# Design review: a minibinder against a DUF3299 protein

The target is a bacterial DUF3299 domain-containing protein.

Target sequence: MKFRHSFMALALALAVTLPIGAEDLSFDEIYSGYDAEGLTFSDKTTSLEGGTVTISGYMAPPLTPTIHFFVLTEVPMSVCPFCSSDADWPDNIIVVKVDDPITALPYDTPITVTGTLEIGSETDEETGFVSQLRIRATSIES

Starting binder, 78 residues: QYTREEILERIRRRLERRMPSPEAVDRIVERVRREMPANARGALQFRRREGNTFTVRFVWALRDGEISQIDATAIDPQ

Computed backbone of the complex, before any changes:
């Protein structure tokens, strides 16, 4: 009687591949509070650092004609929310980094971004723009 | 597109998750109710705390593509 190799296939059940499907992240979930030291990341946001997330929003007008990053906003903004150098960090934006330059979309076109979540302060050397929260995009759908 | 009341409700819920004082939330929401532009689609929200004073700057996205802003301030002793 041939022993069924079904158990080996089950062992490889690729449950191991329960891989980190993109986790939905909404702007409402990013922060859990605001205290004397500023906005506080939620446990969900911190747990997702380095993981794949999906978030939807709008592309704010880019700072440069060749786009290597843009600001994703919860609401459509016809102007750059950070064109003022003294702007505080709002609780409903996230920076999207792109490896390949993209063409700007209209500010009022809904988009969905999937990519790797990065937390912490980073300065873009070309523009001097400082970001606190970023997605390194693997896809952008409109 | 959200209605005026839906925008107000979303603003209230977000403030309630992030502020310890219900009185501060009420104060800010009442200011927004009075001053939110009729053609607003929503806002970016910038938060600032200076001592016991809590301020939210709302930068409104307007339906015509313009923007406007208000600062709503309340006392929030933690």
């Amino acid at each position: 009687m041939k022993f069924r190799h079904s158990f080996m296939a089950l062992a490889l059940a690729l449950a191991v591949t329960l891989p980190i499907g993109a986790e939905d992240l909404s702007f409402d979930e990013i922060y859990s509070g605001y205290d004397a030291e500023g906005l506080t990341f939620s446990d969900k946001t911190t747990s997702l650092e380095g993981g794949t997330v999906t978030i939807s929003g709008y592309m704010a007008p880019p700072l440069t004609p060749t786009i290597h990053f843009f600001v994703l906003t919860e609401v459509p903004m016809s102007v750059c929310p950070f064109c003022s150098s003294d702007a505080d960090w709002p609780d409903n934006i996230i920076v999207v980094k792109v490896d390949d330059p993209i063409t700007a979309l209209p500010y009022d076109t809904p988009i969905t971004v999937t990519g790797t979540l990065e937390i912490g302060s980073e300065t873009d050397e070309e523009t001097g723009f400082v970001s606190q929260l970023r997605i390194r995009a693997t896809s952008i759908e409109s | 597109q959200y209605t005026r009341e839906e925008i107000l409700e979303r603003i209230r819920r977000r403030l309630e998750r992030r502020m310890p004082s219900p009185e501060a939330v009420d104060r800010i929401v009442e200011r927004v109710r009075r001053e939110m532009p009729a053609n607003a689609r929503g806002a970016l929200q910038f938060r600032r705390r200076e001592g016991n004073t809590f301020t939210v700057r709302f930068v409104w996205a307007l339906r015509d593509g313009e923007i406007s802003q208000i600062d709503a301030t309340a006392i929030d002793p933690q």

The target's site combines acidic residues (D28, E74, D88, D91), a strand carrying G33 and Y34, and a nonpolar stretch (V75, P76, M77, V79, P81). The binder meets it mainly with its first helix and first strand. Every structure here is predicted, and every binding outcome is inferred from those models rather than measured.

Each mutant is compared with its parent, the best design so far. Residues belong to the binder unless marked as the target's.

## 1. R18I, A43V, Q45G

This mutant scores far below the parent. In the parent, helix residue R18 forms a salt bridge with target D91, while strand residues A43 and Q45 hydrogen-bond through their backbones to target N92 and D91. The mutant cannot be placed reliably. Glycine may loosen the strand, but its effect is not isolated.

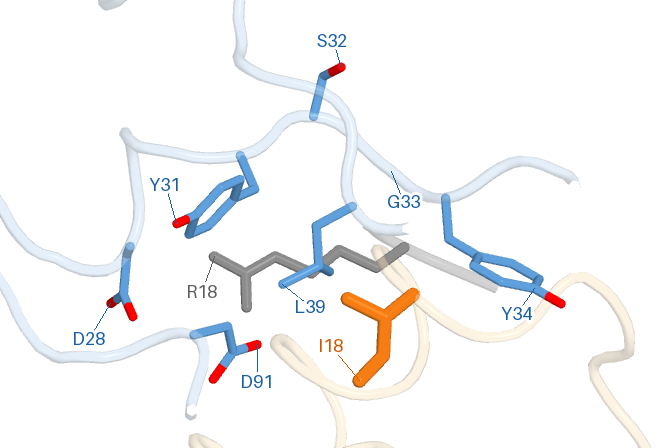
R18I near target G33 and D91, with the old side chain gray, the new one orange and target residues blue. These views use one predicted model apiece and draw its polar contacts as dashes; the text follows the consensus of the predictions, so the two can differ.

## 2. Q45Y, R49W, I67L

These strand mutations are predicted to weaken binding. Y45 keeps the backbone pairing with target D91 and adds contact with target N92, W49 lies against target Y34, and L67 reaches target M77 as well as V79. These added contacts do not explain the decline.

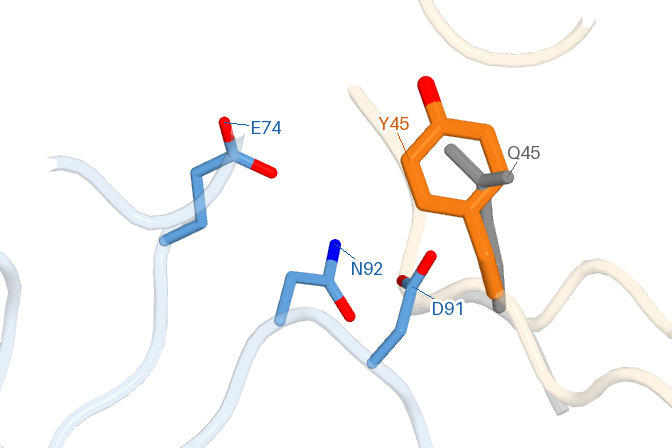
Q45Y beside target E74, D91 and N92.

## 3. R14K, F54S, A61F

Predicted affinity falls sharply. The parent's helix residue R14 pairs with target D28 and E74; on the second strand, F54 rests on target Y34 and A61 grazes the nonpolar stretch. No dependable pose emerges, so lysine's shorter reach, lost aromatic packing and crowding at 61 all remain possible causes.

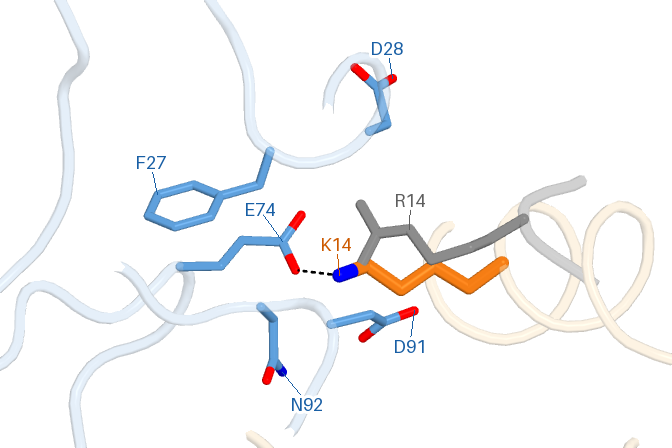
R14K near target D28, E74 and D91.

## 4. R17N, Q45N

The modelled interface deteriorates severely, leaving no trustworthy pose. Asparagine cannot reproduce the salt bridge from helix residue R17 to target D28, whereas the backbone bond from 45 to target D91 needs no particular side chain. That makes R17N the likelier cause.

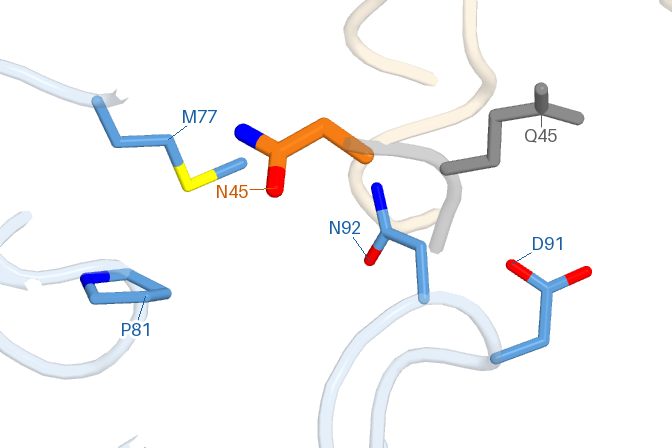
Q45N near target M77, P81, D91 and N92.

## 5. E66K

This charge reversal is predicted to be very harmful. E66, on the third strand, only brushes target S78, yet the mutant has no reliable placement. So slight a contact does not account for the result.

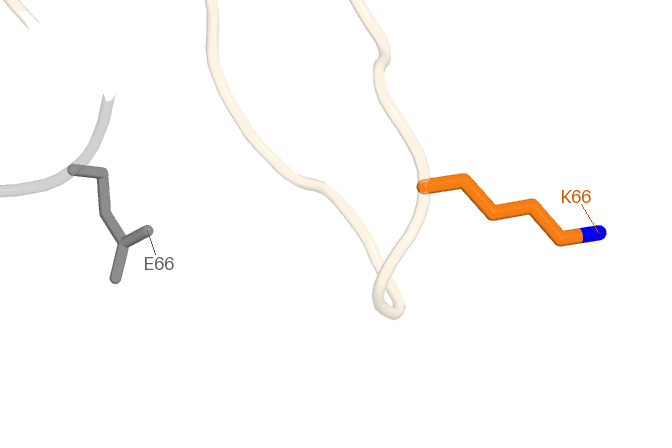
E66K laid onto the parent's pose, with no target residue close enough to draw.

## 6. R18E, R41I

This pair is predicted to strengthen binding, and the mutant becomes the parent. On the first strand, I41 retains the contact with target P76, whose nonpolar ring plausibly suits isoleucine. E18 stays against target G33 but trades a salt bridge with target D91 for likely repulsion, while R14 gains packing on that aspartate. Neither mutation can be credited alone.

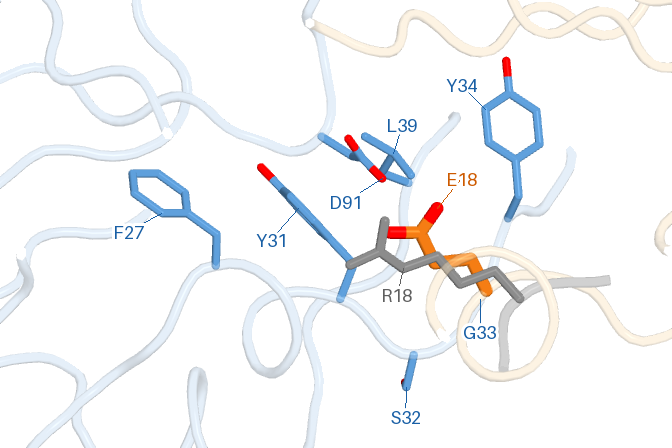
R18E near target G33, Y34 and D91.

## 7. R14H, E18I, A61Q

The mutant scores below its parent. I18 spreads over target Y31, G33, L39 and D91, and Q61 hydrogen-bonds to target S78. H14, however, replaces salt bridges to target E74 and D91 with packing and a hydrogen bond to the former. A mostly neutral histidine may suit this acidic patch less well.

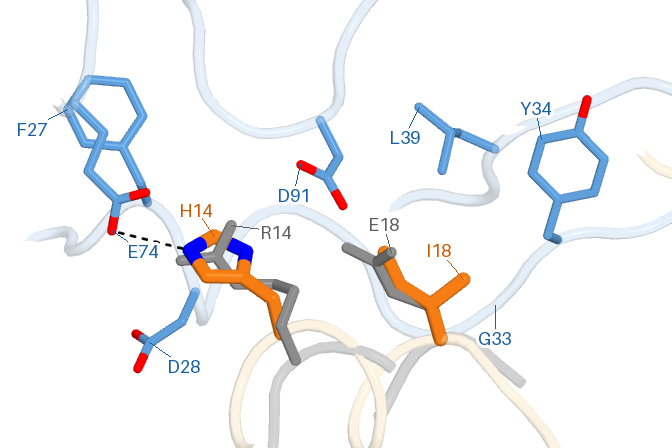
R14H and E18I among target D28, G33, E74 and D91.

## 8. E23D, A43V

Predicted affinity falls. Position 23, on the second helix, has no stable target contact before or after, and V43 preserves the backbone bond to target N92. Neighboring L44 loses contact with target T73, perhaps because valine shifts the strand, but the cause is uncertain.

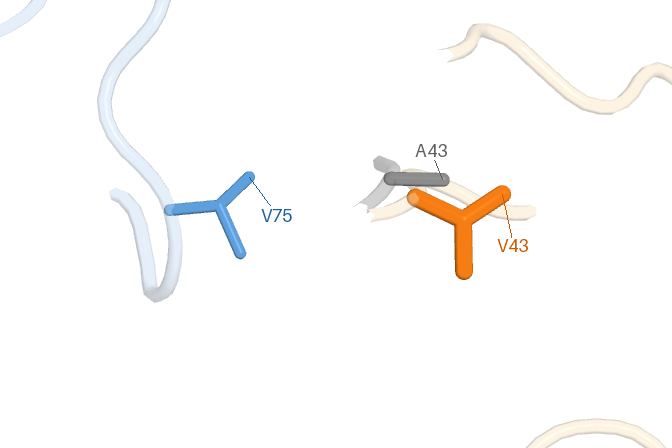
A43V beside target V75.

## 9. R17Y

This mutation is predicted to weaken binding greatly. R17 hydrogen-bonds to the backbone of target D28, whereas tyrosine lies against target S32 and G33. Ring packing seems a poor substitute for a flexible, positively charged donor here. L44 also loses target T73.

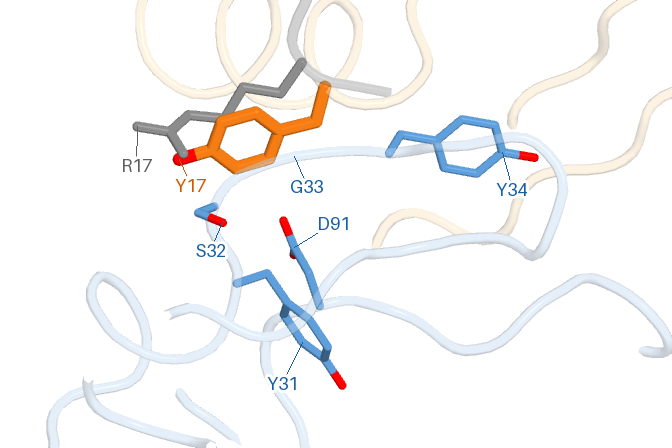
R17Y near target S32 and G33, with the old binder laid onto the new pose.

## 10. Q45N

Alone, Q45N is predicted to be harmless, scoring about level with the parent, which is retained. The backbone pairing with target D91 survives, and a backbone bond to target N92 appears. This supports R17N as the problem in mutant 4, although the parents differ.

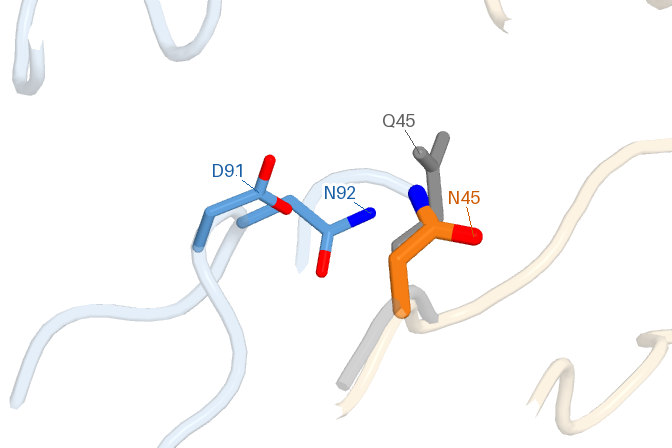
Q45N beside target D91 and N92.

## 11. R10E, E18A

The modelled interface deteriorates. Helix position 10 loses its salt bridge to target E74 and puts a negative charge near target D28. A18 escapes the like charge of target D91 and touches target Y34 instead of G33. The charge reversal at 10 is the more plausible liability, though it is not tested alone.

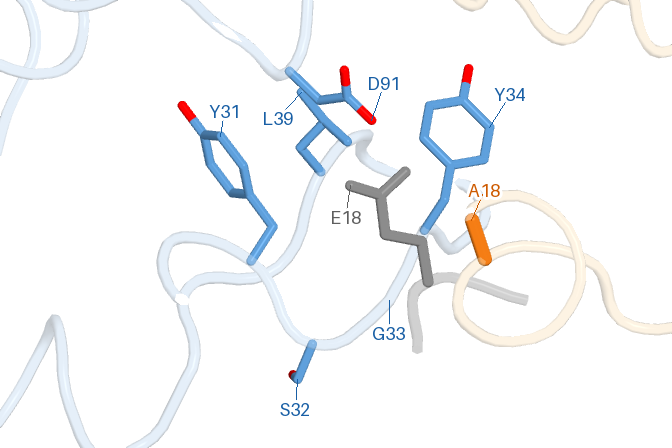
E18A near target G33, Y34 and D91.

## 12. P20R

Predicted affinity rises, and P20R is carried forward. Neither residue at this loop position makes a lasting target contact. Elsewhere, R17 gains packing on target S32 and R14 loses it on target D91. A freer loop or added positive charge near an acidic site might help, but direct contacts offer no explanation.

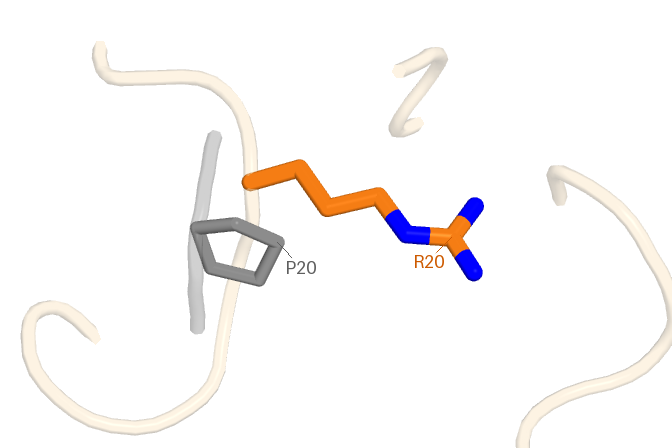
P20R with the old binder laid onto the new pose and no target residue close enough to draw.

## 13. E18V, A43V, R47A

This combination scores far below the parent. On the first strand, A47 still touches target Y34 but loses arginine's salt bridge to target D91. V18 contacts target Y34, and V43 keeps its backbone bond. The lost bridge is a reasonable suspect, although R17 also loses its bond to target D28, and I41 its packing on target P76.

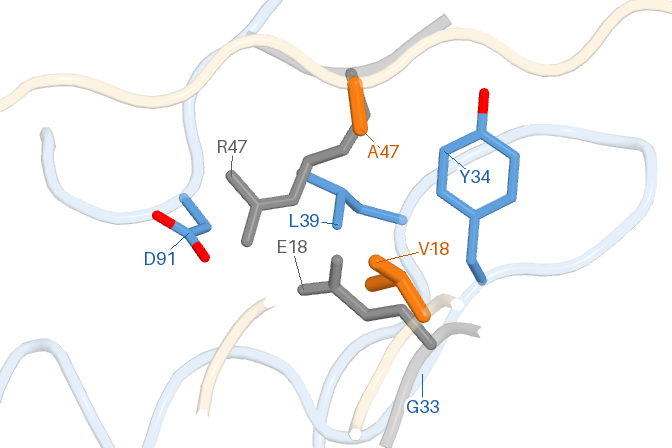
E18V and R47A near target G33, Y34 and D91.

## 14. R49V, A61E

Together these are predicted to be strongly harmful. V49 maintains packing on target Y34, while E61 leaves target V75 for M77 and S78, hydrogen-bonding to the serine. R10 and R14 both lose salt bridges to target D28. A carboxylate beside the nonpolar stretch may cost more than its hydrogen bonds return.

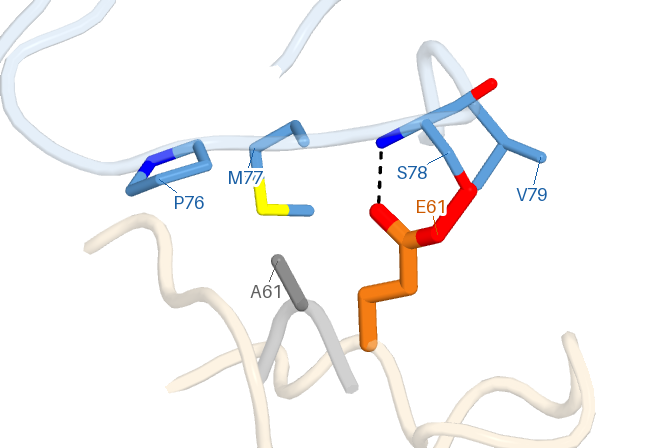
A61E near target M77 and S78, with the old binder laid onto the new pose.

## 15. E18S

Predicted affinity is essentially unchanged, and the parent stays. Serine keeps the contact with target Y34, giving up both packing on target G33 and the like charge near target D91. The two effects may cancel.

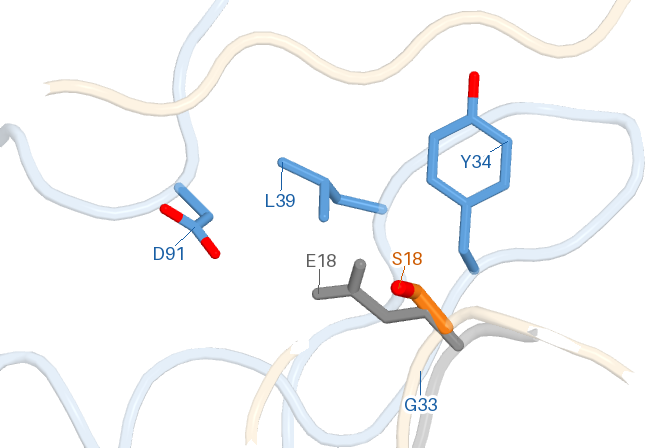
E18S near target G33, Y34 and D91.

## 16. R17K, E18V, R47K

The modelled interface improves, and all three mutations are kept. K17 preserves the bond to the backbone of target D28, and K47 the salt bridge to target D91. V18 packs against target G33 without bringing an acid near that aspartate. Relieving repulsion while keeping both positive charges could explain the gain, even though R14 loses salt bridges to target D28 and D91.

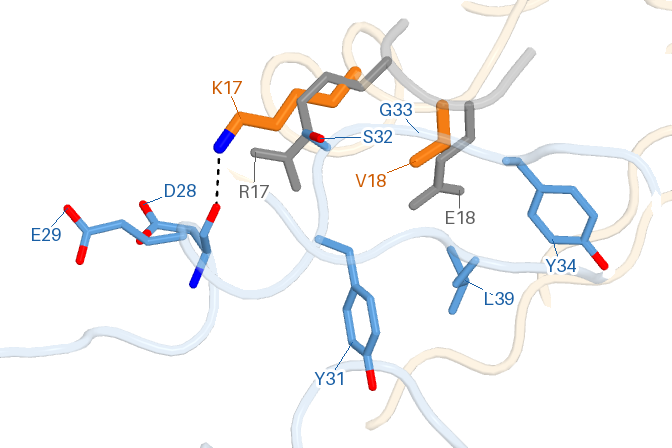
R17K and E18V near target D28, S32 and G33.

## 17. L44S

This mutation is predicted to weaken binding. From the first strand, L44 nestles among target T73, V75, M77, P81 and F82. Small, polar serine only skims that surface, so lost hydrophobic packing is the likely cause. L44 stays.

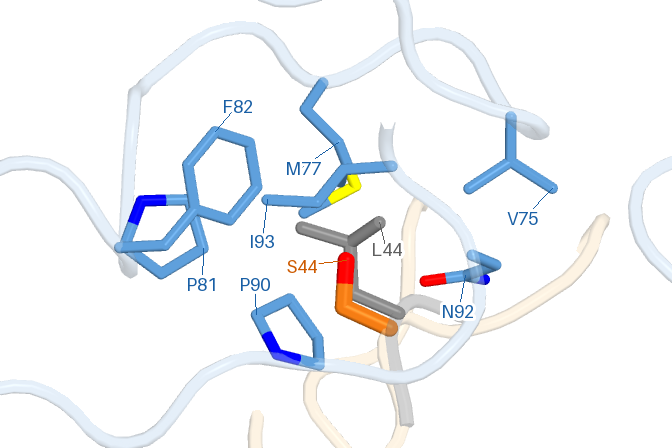
L44S among target V75, M77, P81 and F82.

## The best design and what the target wants

Mutant 16 is the best overall and scores far above the start, carrying R17K, R18V, P20R, R41I and R47K.

Final sequence: QYTREEILERIRRRLEKVMRSPEAVDRIVERVRREMPANAIGALQFKRREGNTFTVRFVWALRDGEISQIDATAIDPQ

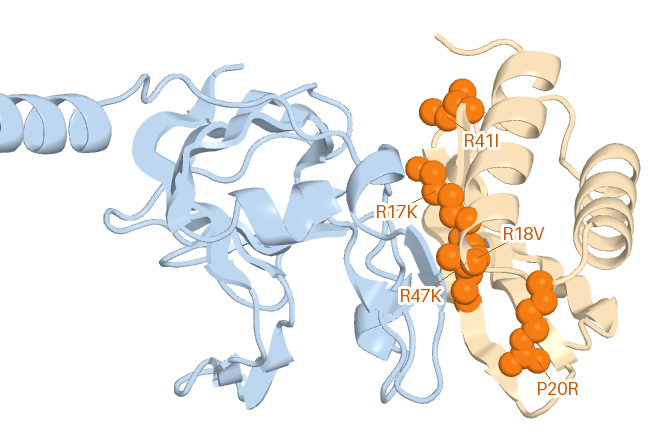
The final complex, with the target pale blue, the binder pale orange and side chains that differ from the start as orange spheres.

The predictions favor positive side chains facing the target's acids. In the confidently modelled final interface, R10 and R14 pair with target E74, K47 with target D91, and R48 and R57 with target D88. Position 17 suits lysine or arginine, bonding to the backbone of target D28. Arginine is also preferred to proline at loop position 20.

The models pair these charges with nonpolar packing, best supported for L44 against the target's hydrophobic patch. V18, I41, F46, F54 and I67 add packing, while the backbones of 43, 45 and 49 bond to target N92, D91 and Y34.

The predictions disfavor tyrosine at 17, serine at 44 and lysine at 66. Evidence from combined mutations also argues, less firmly, against removing positive charge at 10, 14 or 47 and against enlarging A43 or A61. Extra contacts alone do not reliably raise predicted affinity.